The starting design is a helical minibinder of 67 residues, directed at a kinase from Bacillaceae (the sequence used may be just one domain of it). At the outset it has no well-defined position on that target.

Target sequence: MSEEQFAVGDKVSAIYRTGKYIGEITEERPNAYLVRVLACAKHPMQGDLHHPKQVDVALFHQRRALAFREQMNVPKNMVRAYTSEIPDYKESLQQSVESMKQKLSETQGDWNQRSLQNIEELEKDYFK

Starting design: QKEREAEDFFFELLSQMTPENAYEKLREFKAFIEKHGVKGGEEMLRDFHEMLEMMLEDSAEEAAAAQ

The predicted pose of the binder on its target:
């Protein structure tokens, strides 16, 4: 009857906002873990998910990935064991950006183009 | 004070969430926000919904990988 339970120092993957990260647990709380970011597995989506495909609203905001070693408070059910080698943060961030750009390029639309503009601006900022 | 209770409830509901009960949990959180008129509640509800959708997508990917 083992539920996934994690302790401080455990390596995990975690969903936070619209992104997914690899990190380590730094604190256990009643309904959450505090997780320190070590890598970015999936870059956050751009714009507002509650109003998808609406490019003409002020809610089309740029969303940055969490920085290396930034801590996030993650609901326990959003945390999974991570047993693979932890990738380099900068390399993982670059791969997550490339994956998002590829995904956005597979469909047409103003939302996709606006999202591509945002991610390309972030890319320049991340990797000067 | 109600904002703190909403935050606690946010994490409680998300930690109980499964693919089968996900939208029920969303409705519970929405009802709480509306009942108490929580300041900043729409942003919290947006965050809840975003995390719900990511969890469902991640679970579907895991199931596909396992066959």
């Amino acid at each position: 009857m083992s539920e996934e339970q994690f302790a401080v120092g455990d390596k995990v993957s975690a969903i936070y906002r619209t992104g997914k990260y690899i990190g380590e647990i730094t604190e256990e709380r009643p309904n959450a873990y505090l997780v320190r970011v070590l890598a970015c597995a999936k870059h956050p989506m751009q714009g507002d998910l509650h109003h998808p495909k609406q490019v003409d609203v002020a809610l089309f905001h740029q969303r940055r990935a969490l920085a290396f070693r930034e801590q996030m408070n993650v609901p326990k059910n959003m945390v999974r064991a991570y047993t693979s080698e932890i990738p380099d943060y900068k390399e993982s961030l670059q791969q997550s950006v490339e994956s998002m750009k590829q995904k956005l390029s597979e469909t047409q639309g103003d939302w996709n183009q606006r999202s591509l503009q945002n991610i390309e601006e972030l890319e320049k900022d991340y990797f000067k | 004070q109600k904002e703190r209770e909403a935050e606690d409830f946010f994490f409680e509901l998300l930690s109980q969430m499964t693919p089968e009960n996900a939208y029920e949990k969303l409705r519970e959180f929405k009802a709480f926000i509306e009942k108490h008129g929580v300041k900043g509640g729409e942003e919290m509800l947006r965050d809840f919904h975003e995390m719900l959708e990511m969890m469902l997508e991640d679970s579907a990917e895991e199931a596909a990988a396992a066959q």

All structures and binding outcomes here are computational estimates, and none has been measured. Each candidate is made from the current lead, the best design up to that point, and ranked against it.

## Candidate 1: L45Y/M51Q

L45Y/M51Q replaces two hydrophobic residues in the binder's helix 3. Neither has contacts that can be assigned, since the starting design has no settled placement. The candidate ranks about level with the start and is not kept. Binder Q51 lies against target R17, while Y45 finds no consistent partner, so this one contact appears to bring no net gain.

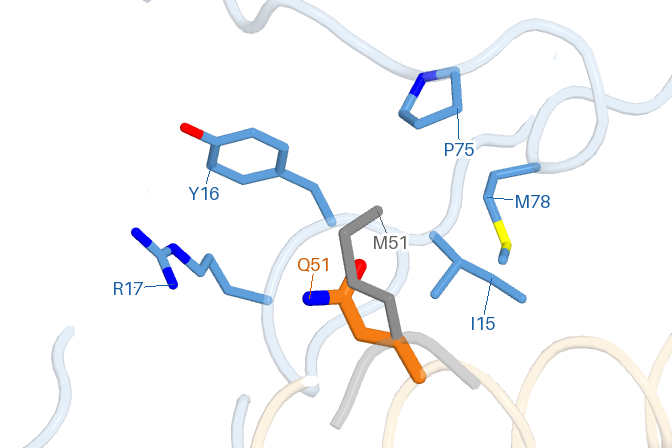
The M51Q site, with the old side chain in gray, the new one in orange, and target I15, Y16, R17, P75 and M78 in blue. The close-ups each come from a single predicted structure, whose polar contacts are dashed; only those that persist from model to model count as bonds in the text.

## Candidate 2: M17S/E50A

M17S/E50A shortens a binder loop residue and removes a negative charge from helix 3, again at positions with no known partners. The ranking hardly moves, and the starting design remains the current lead. The binder's placement is still uncertain, leaving no contacts to interpret.

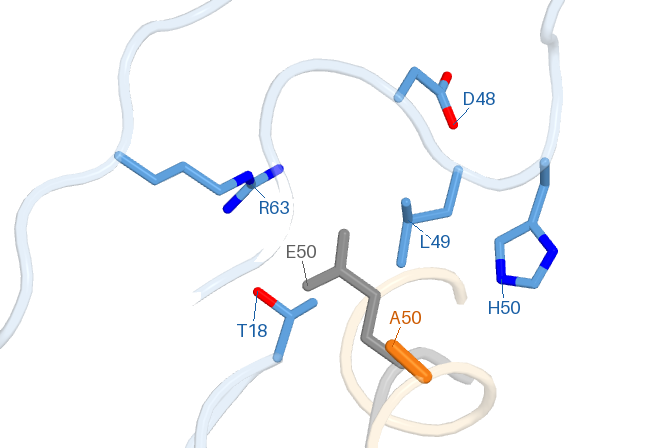
The E50A site, with target T18, D48, L49, H50 and R63.

## Candidate 3: D47F

D47F exchanges an aspartate in binder helix 3, so far without assignable contacts, for an aromatic ring. This ranks much the same as the start and is set aside. Extra hydrophobic surface here is not enough to give the binder a defined position.

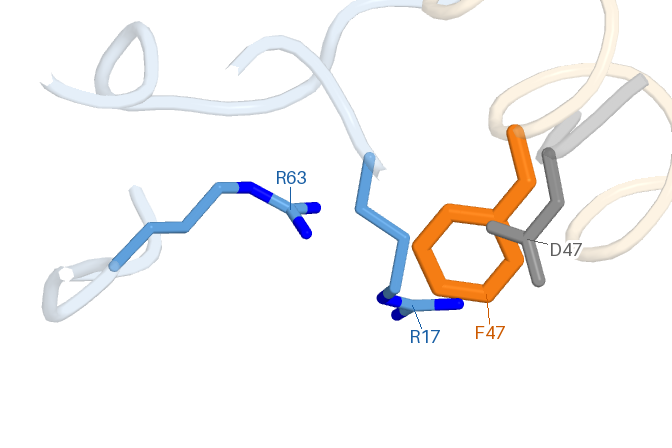
D47F shown with target R17 and R63.

## Candidate 4: D47Y

D47Y replaces the same aspartate with tyrosine, whose ring carries a hydroxyl able to form hydrogen bonds. The rank is essentially unchanged, and the mutation is dropped. As with phenylalanine, no reliable placement emerges.

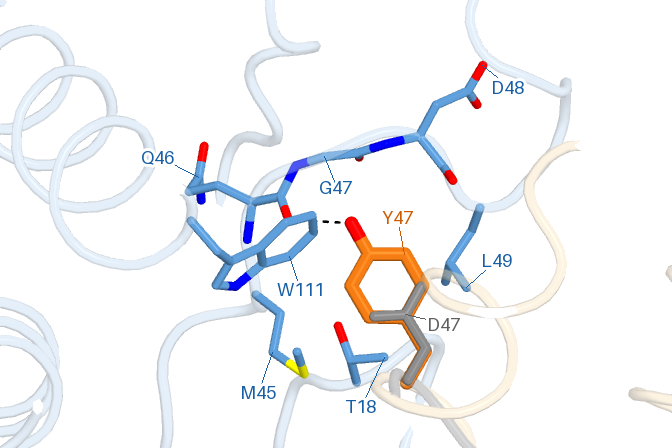
D47Y, with the old binder overlaid on the new pose, and target T18, M45, D48, L49 and W111.

## Candidate 5: E57I

E57I puts a branched hydrophobic residue farther along binder helix 3, in place of a glutamate with no established partner. It ranks alongside the start, which stays the current lead. I57 makes no lasting contact with the target, which probably explains the lack of effect.

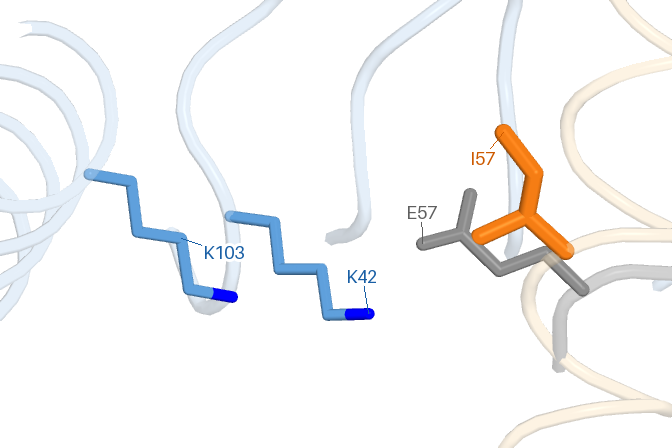
The E57I site, with target K42 and K103.

## Candidate 6: R46F/E50A

R46F/E50A removes two charged side chains one turn apart on binder helix 3, neither with defined contacts. The candidate ranks higher and becomes the current lead, carrying both mutations forward.

Binder F46 settles against target loop residues T18, G47, D48, L49 and R63, and A50 also rests on T18. The ring plausibly gives these loops a nonpolar surface to meet, while the small alanine lets the helix approach. E50A made no difference when paired with M17S, which hints at a role for F46, but neither mutation is tested alone against the start.

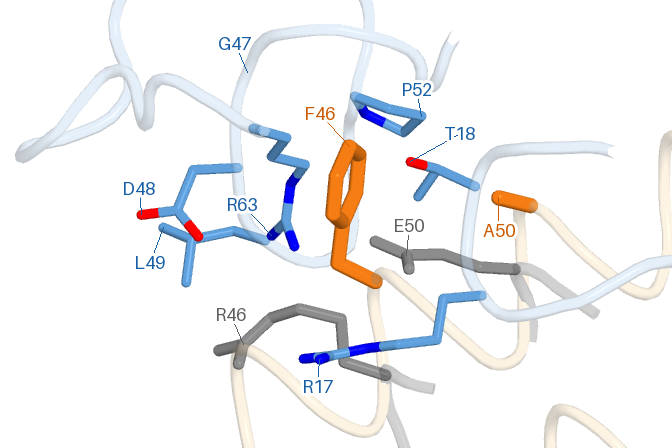
R46F/E50A shown with target R17, T18, G47, D48, L49 and R63.

## Candidate 7: F46E

F46E places a carboxylate where the binder's ring meets target T18, G47 to L49 and R63. It ranks lower, so F46 stays.

E46 hydrogen-bonds to the backbone of target L49 and touches L49 and H50, but loses the ring's other contacts. Binder E43 and D47 also lose their salt bridges to target R63. A negative charge near target D48 may be unwelcome, and one hydrogen bond apparently does not make up for the losses.

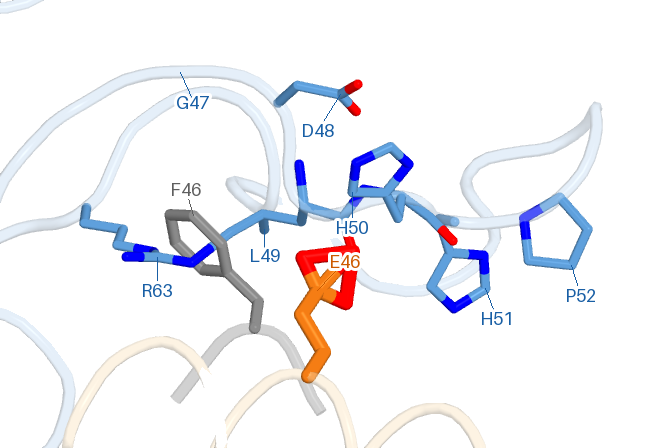
The F46E site, with target G47, D48, L49, H50 and R63.

## Candidate 8: S15N

S15N lengthens a polar residue in binder helix 1, where serine only grazes target N31 and N77. The result ranks far higher, and N15 joins the current lead.

The asparagine forms hydrogen bonds to the backbone of target N31, K76 and N77. Its amide reaches farther than a serine hydroxyl and offers separate donor and acceptor groups, which likely lets it tie two target loops to the binder. As the only mutation, it can take the credit.

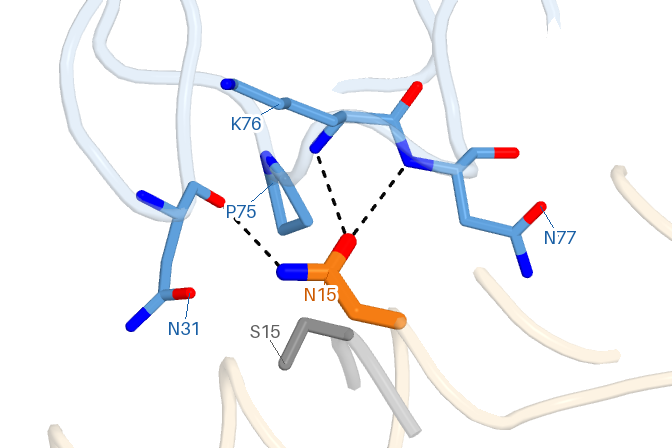
S15N shown with target N31, P75, K76 and N77.

## Candidate 9: L14T/M54T

L14T/M54T puts threonine on both binder helices 1 and 3. L14 lies against target P75 and M78, with a backbone hydrogen bond to N77, while M54 covers target I15, T18, G19 and K42. This pair ranks far lower and is rejected.

T14 keeps P75 and the hydrogen bond but loses M78, and T54 reaches only I15. Binder M51 also comes away from target R17. The shorter, more polar side chains probably leave the interface underfilled, although the loss cannot be divided between them.

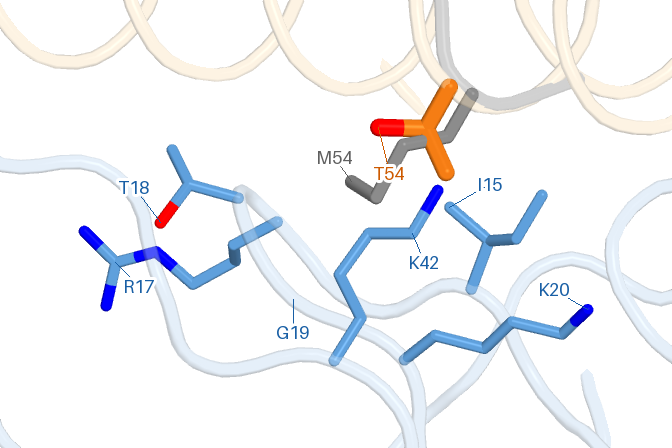
The M54T site, with target I15, R17, T18, G19 and K42.

## Candidate 10: D58R

D58R reverses the charge of a binder helix 3 residue that forms a salt bridge with target K20. The candidate ranks higher and takes over as the current lead.

In place of that bridge, R58 lies along target I15 and R80 and hydrogen-bonds to the backbone of N77. Its length and hydrogen-bond donors seem to outweigh both the lost ion pair and the nearby positive charge of R80. Judging by charge alone would have suggested the opposite outcome.

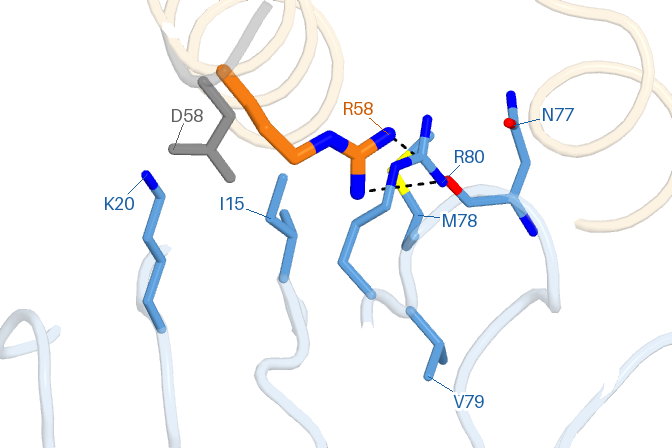
D58R shown with target I15, K20, N77, M78 and R80.

## Candidate 11: N15W/M55F

N15W/M55F introduces two aromatic residues. Binder N15 bonds to the backbone of target N31, K76 and N77 and touches P75, while M55 rests on target M78. The candidate ranks far below the current lead, and neither mutation is kept.

W15 leans on N31 and has a backbone hydrogen bond to N77, but the amide's network is gone. F55 contacts N77 and M78. Elsewhere, binder M51 loses target P75, R58 trades I15 for packing and a hydrogen bond with M78, and D47 gains a salt bridge to R63. Losing the asparagine is a likely cause, given candidate 8, though M55F may contribute.

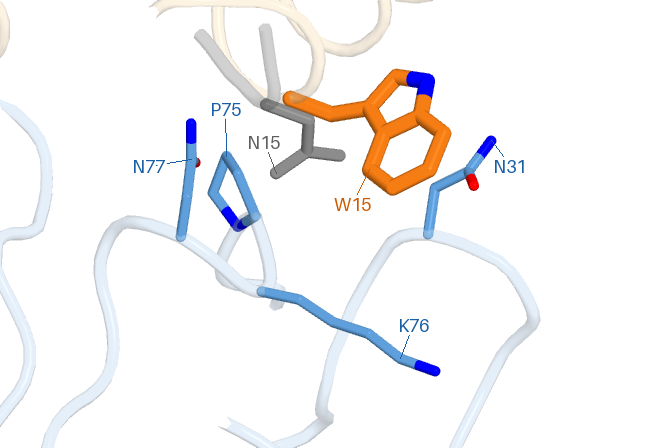
The N15W site, with target N31, P75, K76 and N77.

## Candidate 12: F11I

F11I trims a ring in binder helix 1 that sits against target A32, N73 and P75. There is no real change in rank, and F11 is retained. I11 still meets P75 and touches N31 in place of the other two, suggesting that this position does not depend on an aromatic ring.

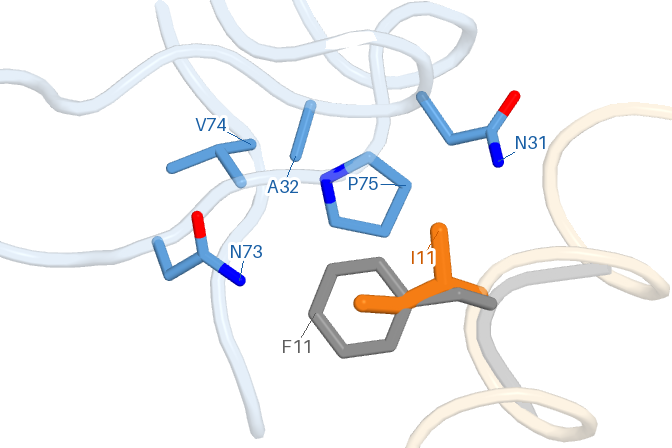
F11I shown with target N31, A32, N73, V74 and P75.

## Candidate 13: F46H/R58M

F46H/R58M alters two widely spaced sites on binder helix 3. F46 contacts target T18, D48, L49 and R63, while R58 contacts I15 and R80 and bonds to the N77 backbone. Together the mutations rank far lower, leaving the current lead in place.

H46 hydrogen-bonds to target R63 and the backbone of G47 and L49, and still touches D48 and L49, but loses T18. M58 keeps the packing without the hydrogen bond. Binder N15 loses target P75 and M54 loses K42, while D47 gains a bridge to R63. Greater polarity at position 46, the missing bond at 58, or both could be responsible.

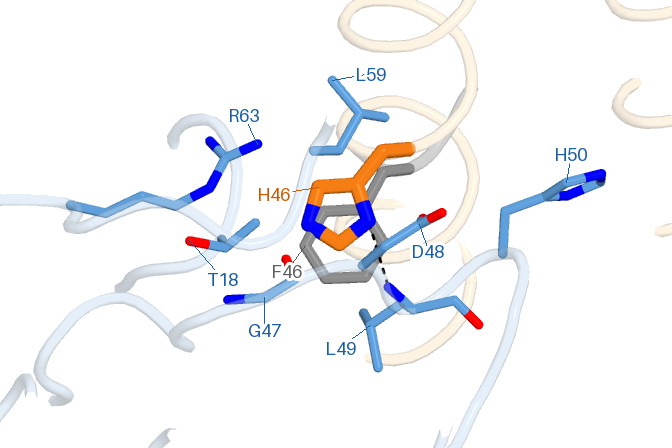
The F46H site, with target T18, G47, D48, L49 and R63.

## Candidate 14: M17A

M17A cuts back a binder loop residue whose backbone hydrogen-bonds to target N77. The two designs rank about equally, and M17 stays. A17 makes the same bond, so the methionine side chain appears to add little at the interface.

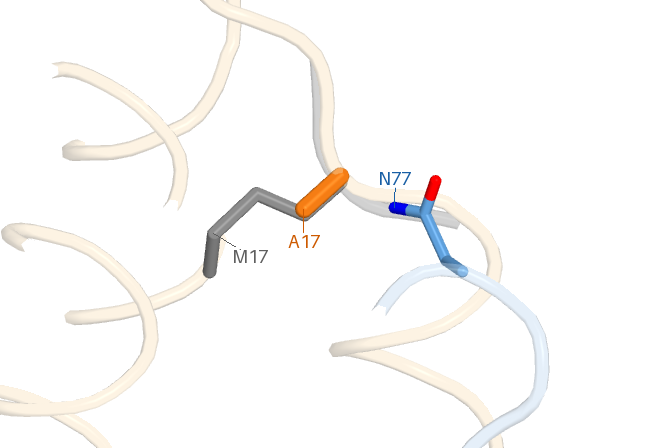
M17A shown with target N77.

## Candidate 15: L14Q

L14Q puts a polar amide where the binder's leucine meets target P75 and M78 and bonds through its backbone to N77. It ranks lower and is not carried forward.

Q14 keeps all of these partners, so the contacts alone do not explain the drop. One reasonable inference is that proline and methionine side chains offer an amide little to replace the hydrogen bonds it would make with water.

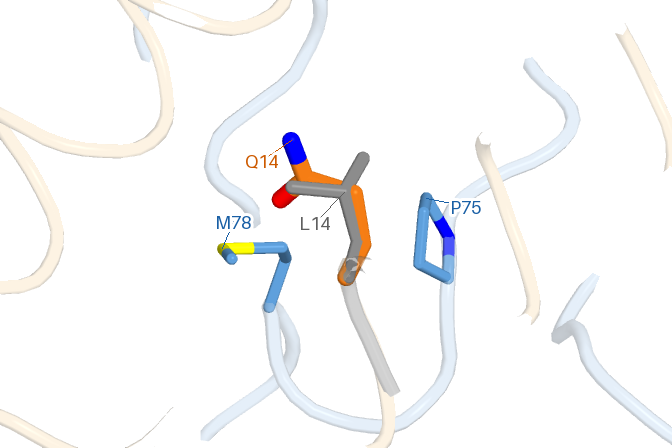
The L14Q site, with target P75 and M78.

## Candidate 16: F46V

F46V substitutes a small hydrophobic side chain for the binder ring lying on target T18, D48, L49 and R63. The ranking holds roughly steady, and the current lead keeps F46.

V46 only brushes those residues and target H51. Since valine is tolerated and glutamate is not, nonpolar character may matter more here than the extent of packing.

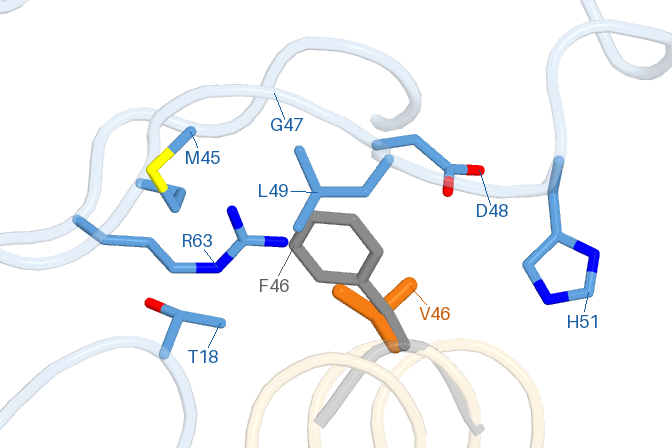
F46V shown with target T18, D48, L49, H51 and R63.

## Candidate 17: F11T

F11T replaces the binder ring on target A32, N73 and P75 with a small polar residue. It ranks on a par with the current lead and is not adopted. Like isoleucine, T11 touches N31 and P75, while binder M54 loses its contact with target K42. Position 11 seems tolerant of changes in both size and polarity.

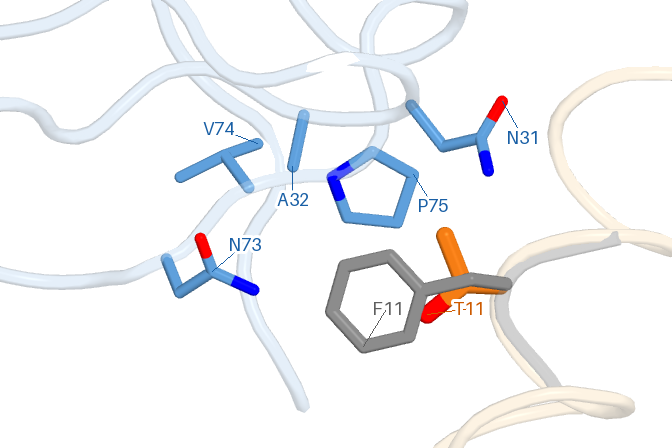
The F11T site, with target N31, A32, N73, V74 and P75.

## Candidate 18: D47E/R58M

D47E/R58M lengthens binder D47, which lies against target R17 and forms a salt bridge with it. It also replaces the arginine that contacts target I15, R80 and the N77 backbone. The combination ranks lower and is discarded.

E47 preserves both interactions with R17, and M58 still meets I15 and R80 but makes no bond to N77. That missing bond is the most visible explanation, though neither mutation is tested alone.

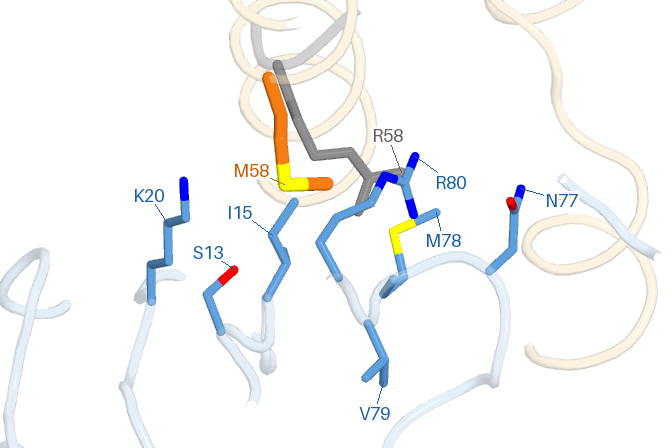
R58M shown with target I15, K20, N77, M78 and R80.

## Candidate 19: M17T/E43T

M17T/E43T changes the binder loop residue that bonds through its backbone to target N77, along with a helix 3 glutamate that bridges to target R17 and R63. This candidate ranks below the current lead, and neither change is kept.

T17 retains the backbone bond, whereas T43 loses both salt bridges and scarcely reaches R63. Binder D47 picks up a bridge to R63, and F11 gains contact with target V74. Because alanine is tolerated at position 17, losing the glutamate is the likelier cause, but an effect of T17 is not excluded.

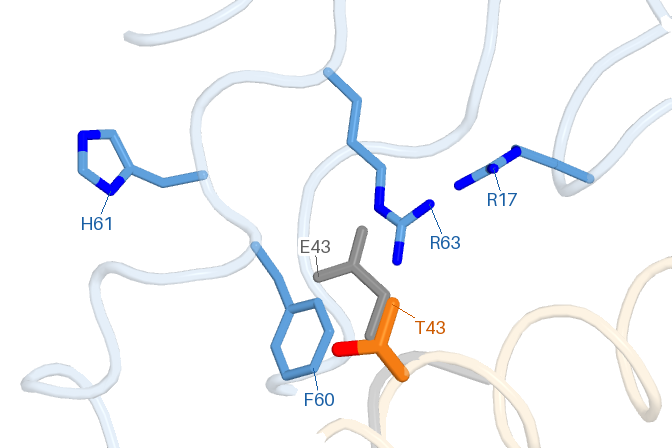
The E43T site, with target R17, F60, H61 and R63.

## The resulting design

The best design overall is candidate 10, which carries S15N/R46F/E50A/D58R. It ranks far higher than the start, and its interface is predicted with confidence.

Final sequence: QKEREAEDFFFELLNQMTPENAYEKLREFKAFIEKHGVKGGEEMLFDFHAMLEMMLERSAEEAAAAQ

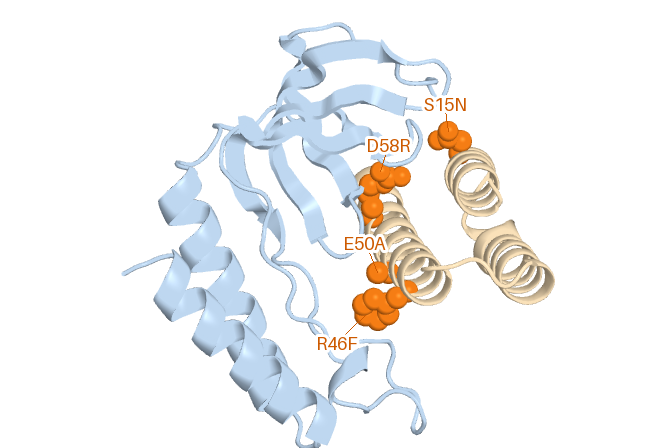
The whole final complex, with the target in pale blue, the binder in pale orange and the side chains that differ from the start as orange spheres.

## What this target wants from a binder

The predictions favor a hydrophobic center bordered by hydrogen bonds to the target's backbone. Binder L14, M51, M54 and M55 together cover target I15, P75 and M78. Leucine is preferred to glutamine at 14, and placing threonine at both 14 and 54 is strongly disfavored. The case for M51 and M55 rests mainly on their modelled contacts.

Around target N77, the clearest preference is for asparagine at binder position 15, where it reaches the backbone of two loops. Arginine at 58 bonds to the same region and is favored over aspartate despite nearby target R80. Both candidates with methionine at 58 rank lower, as does the one with aromatics at 15 and 55, though each involves a pair of mutations.

Near target T18, D48 and L49, the predictions favor a nonpolar residue at binder position 46, either phenylalanine or valine, with alanine alongside at 50. Glutamate at 46 is best avoided and histidine is suspect, even though both make hydrogen bonds. Acidic residues at binder positions 43 and 47 complement target R17 and R63 and appear worth keeping. Binder E62 likewise pairs with target R80, but is untested.

Binder positions 11 and 17 offer room for variation: isoleucine or threonine at 11, or alanine at 17, leaves predicted binding about the same.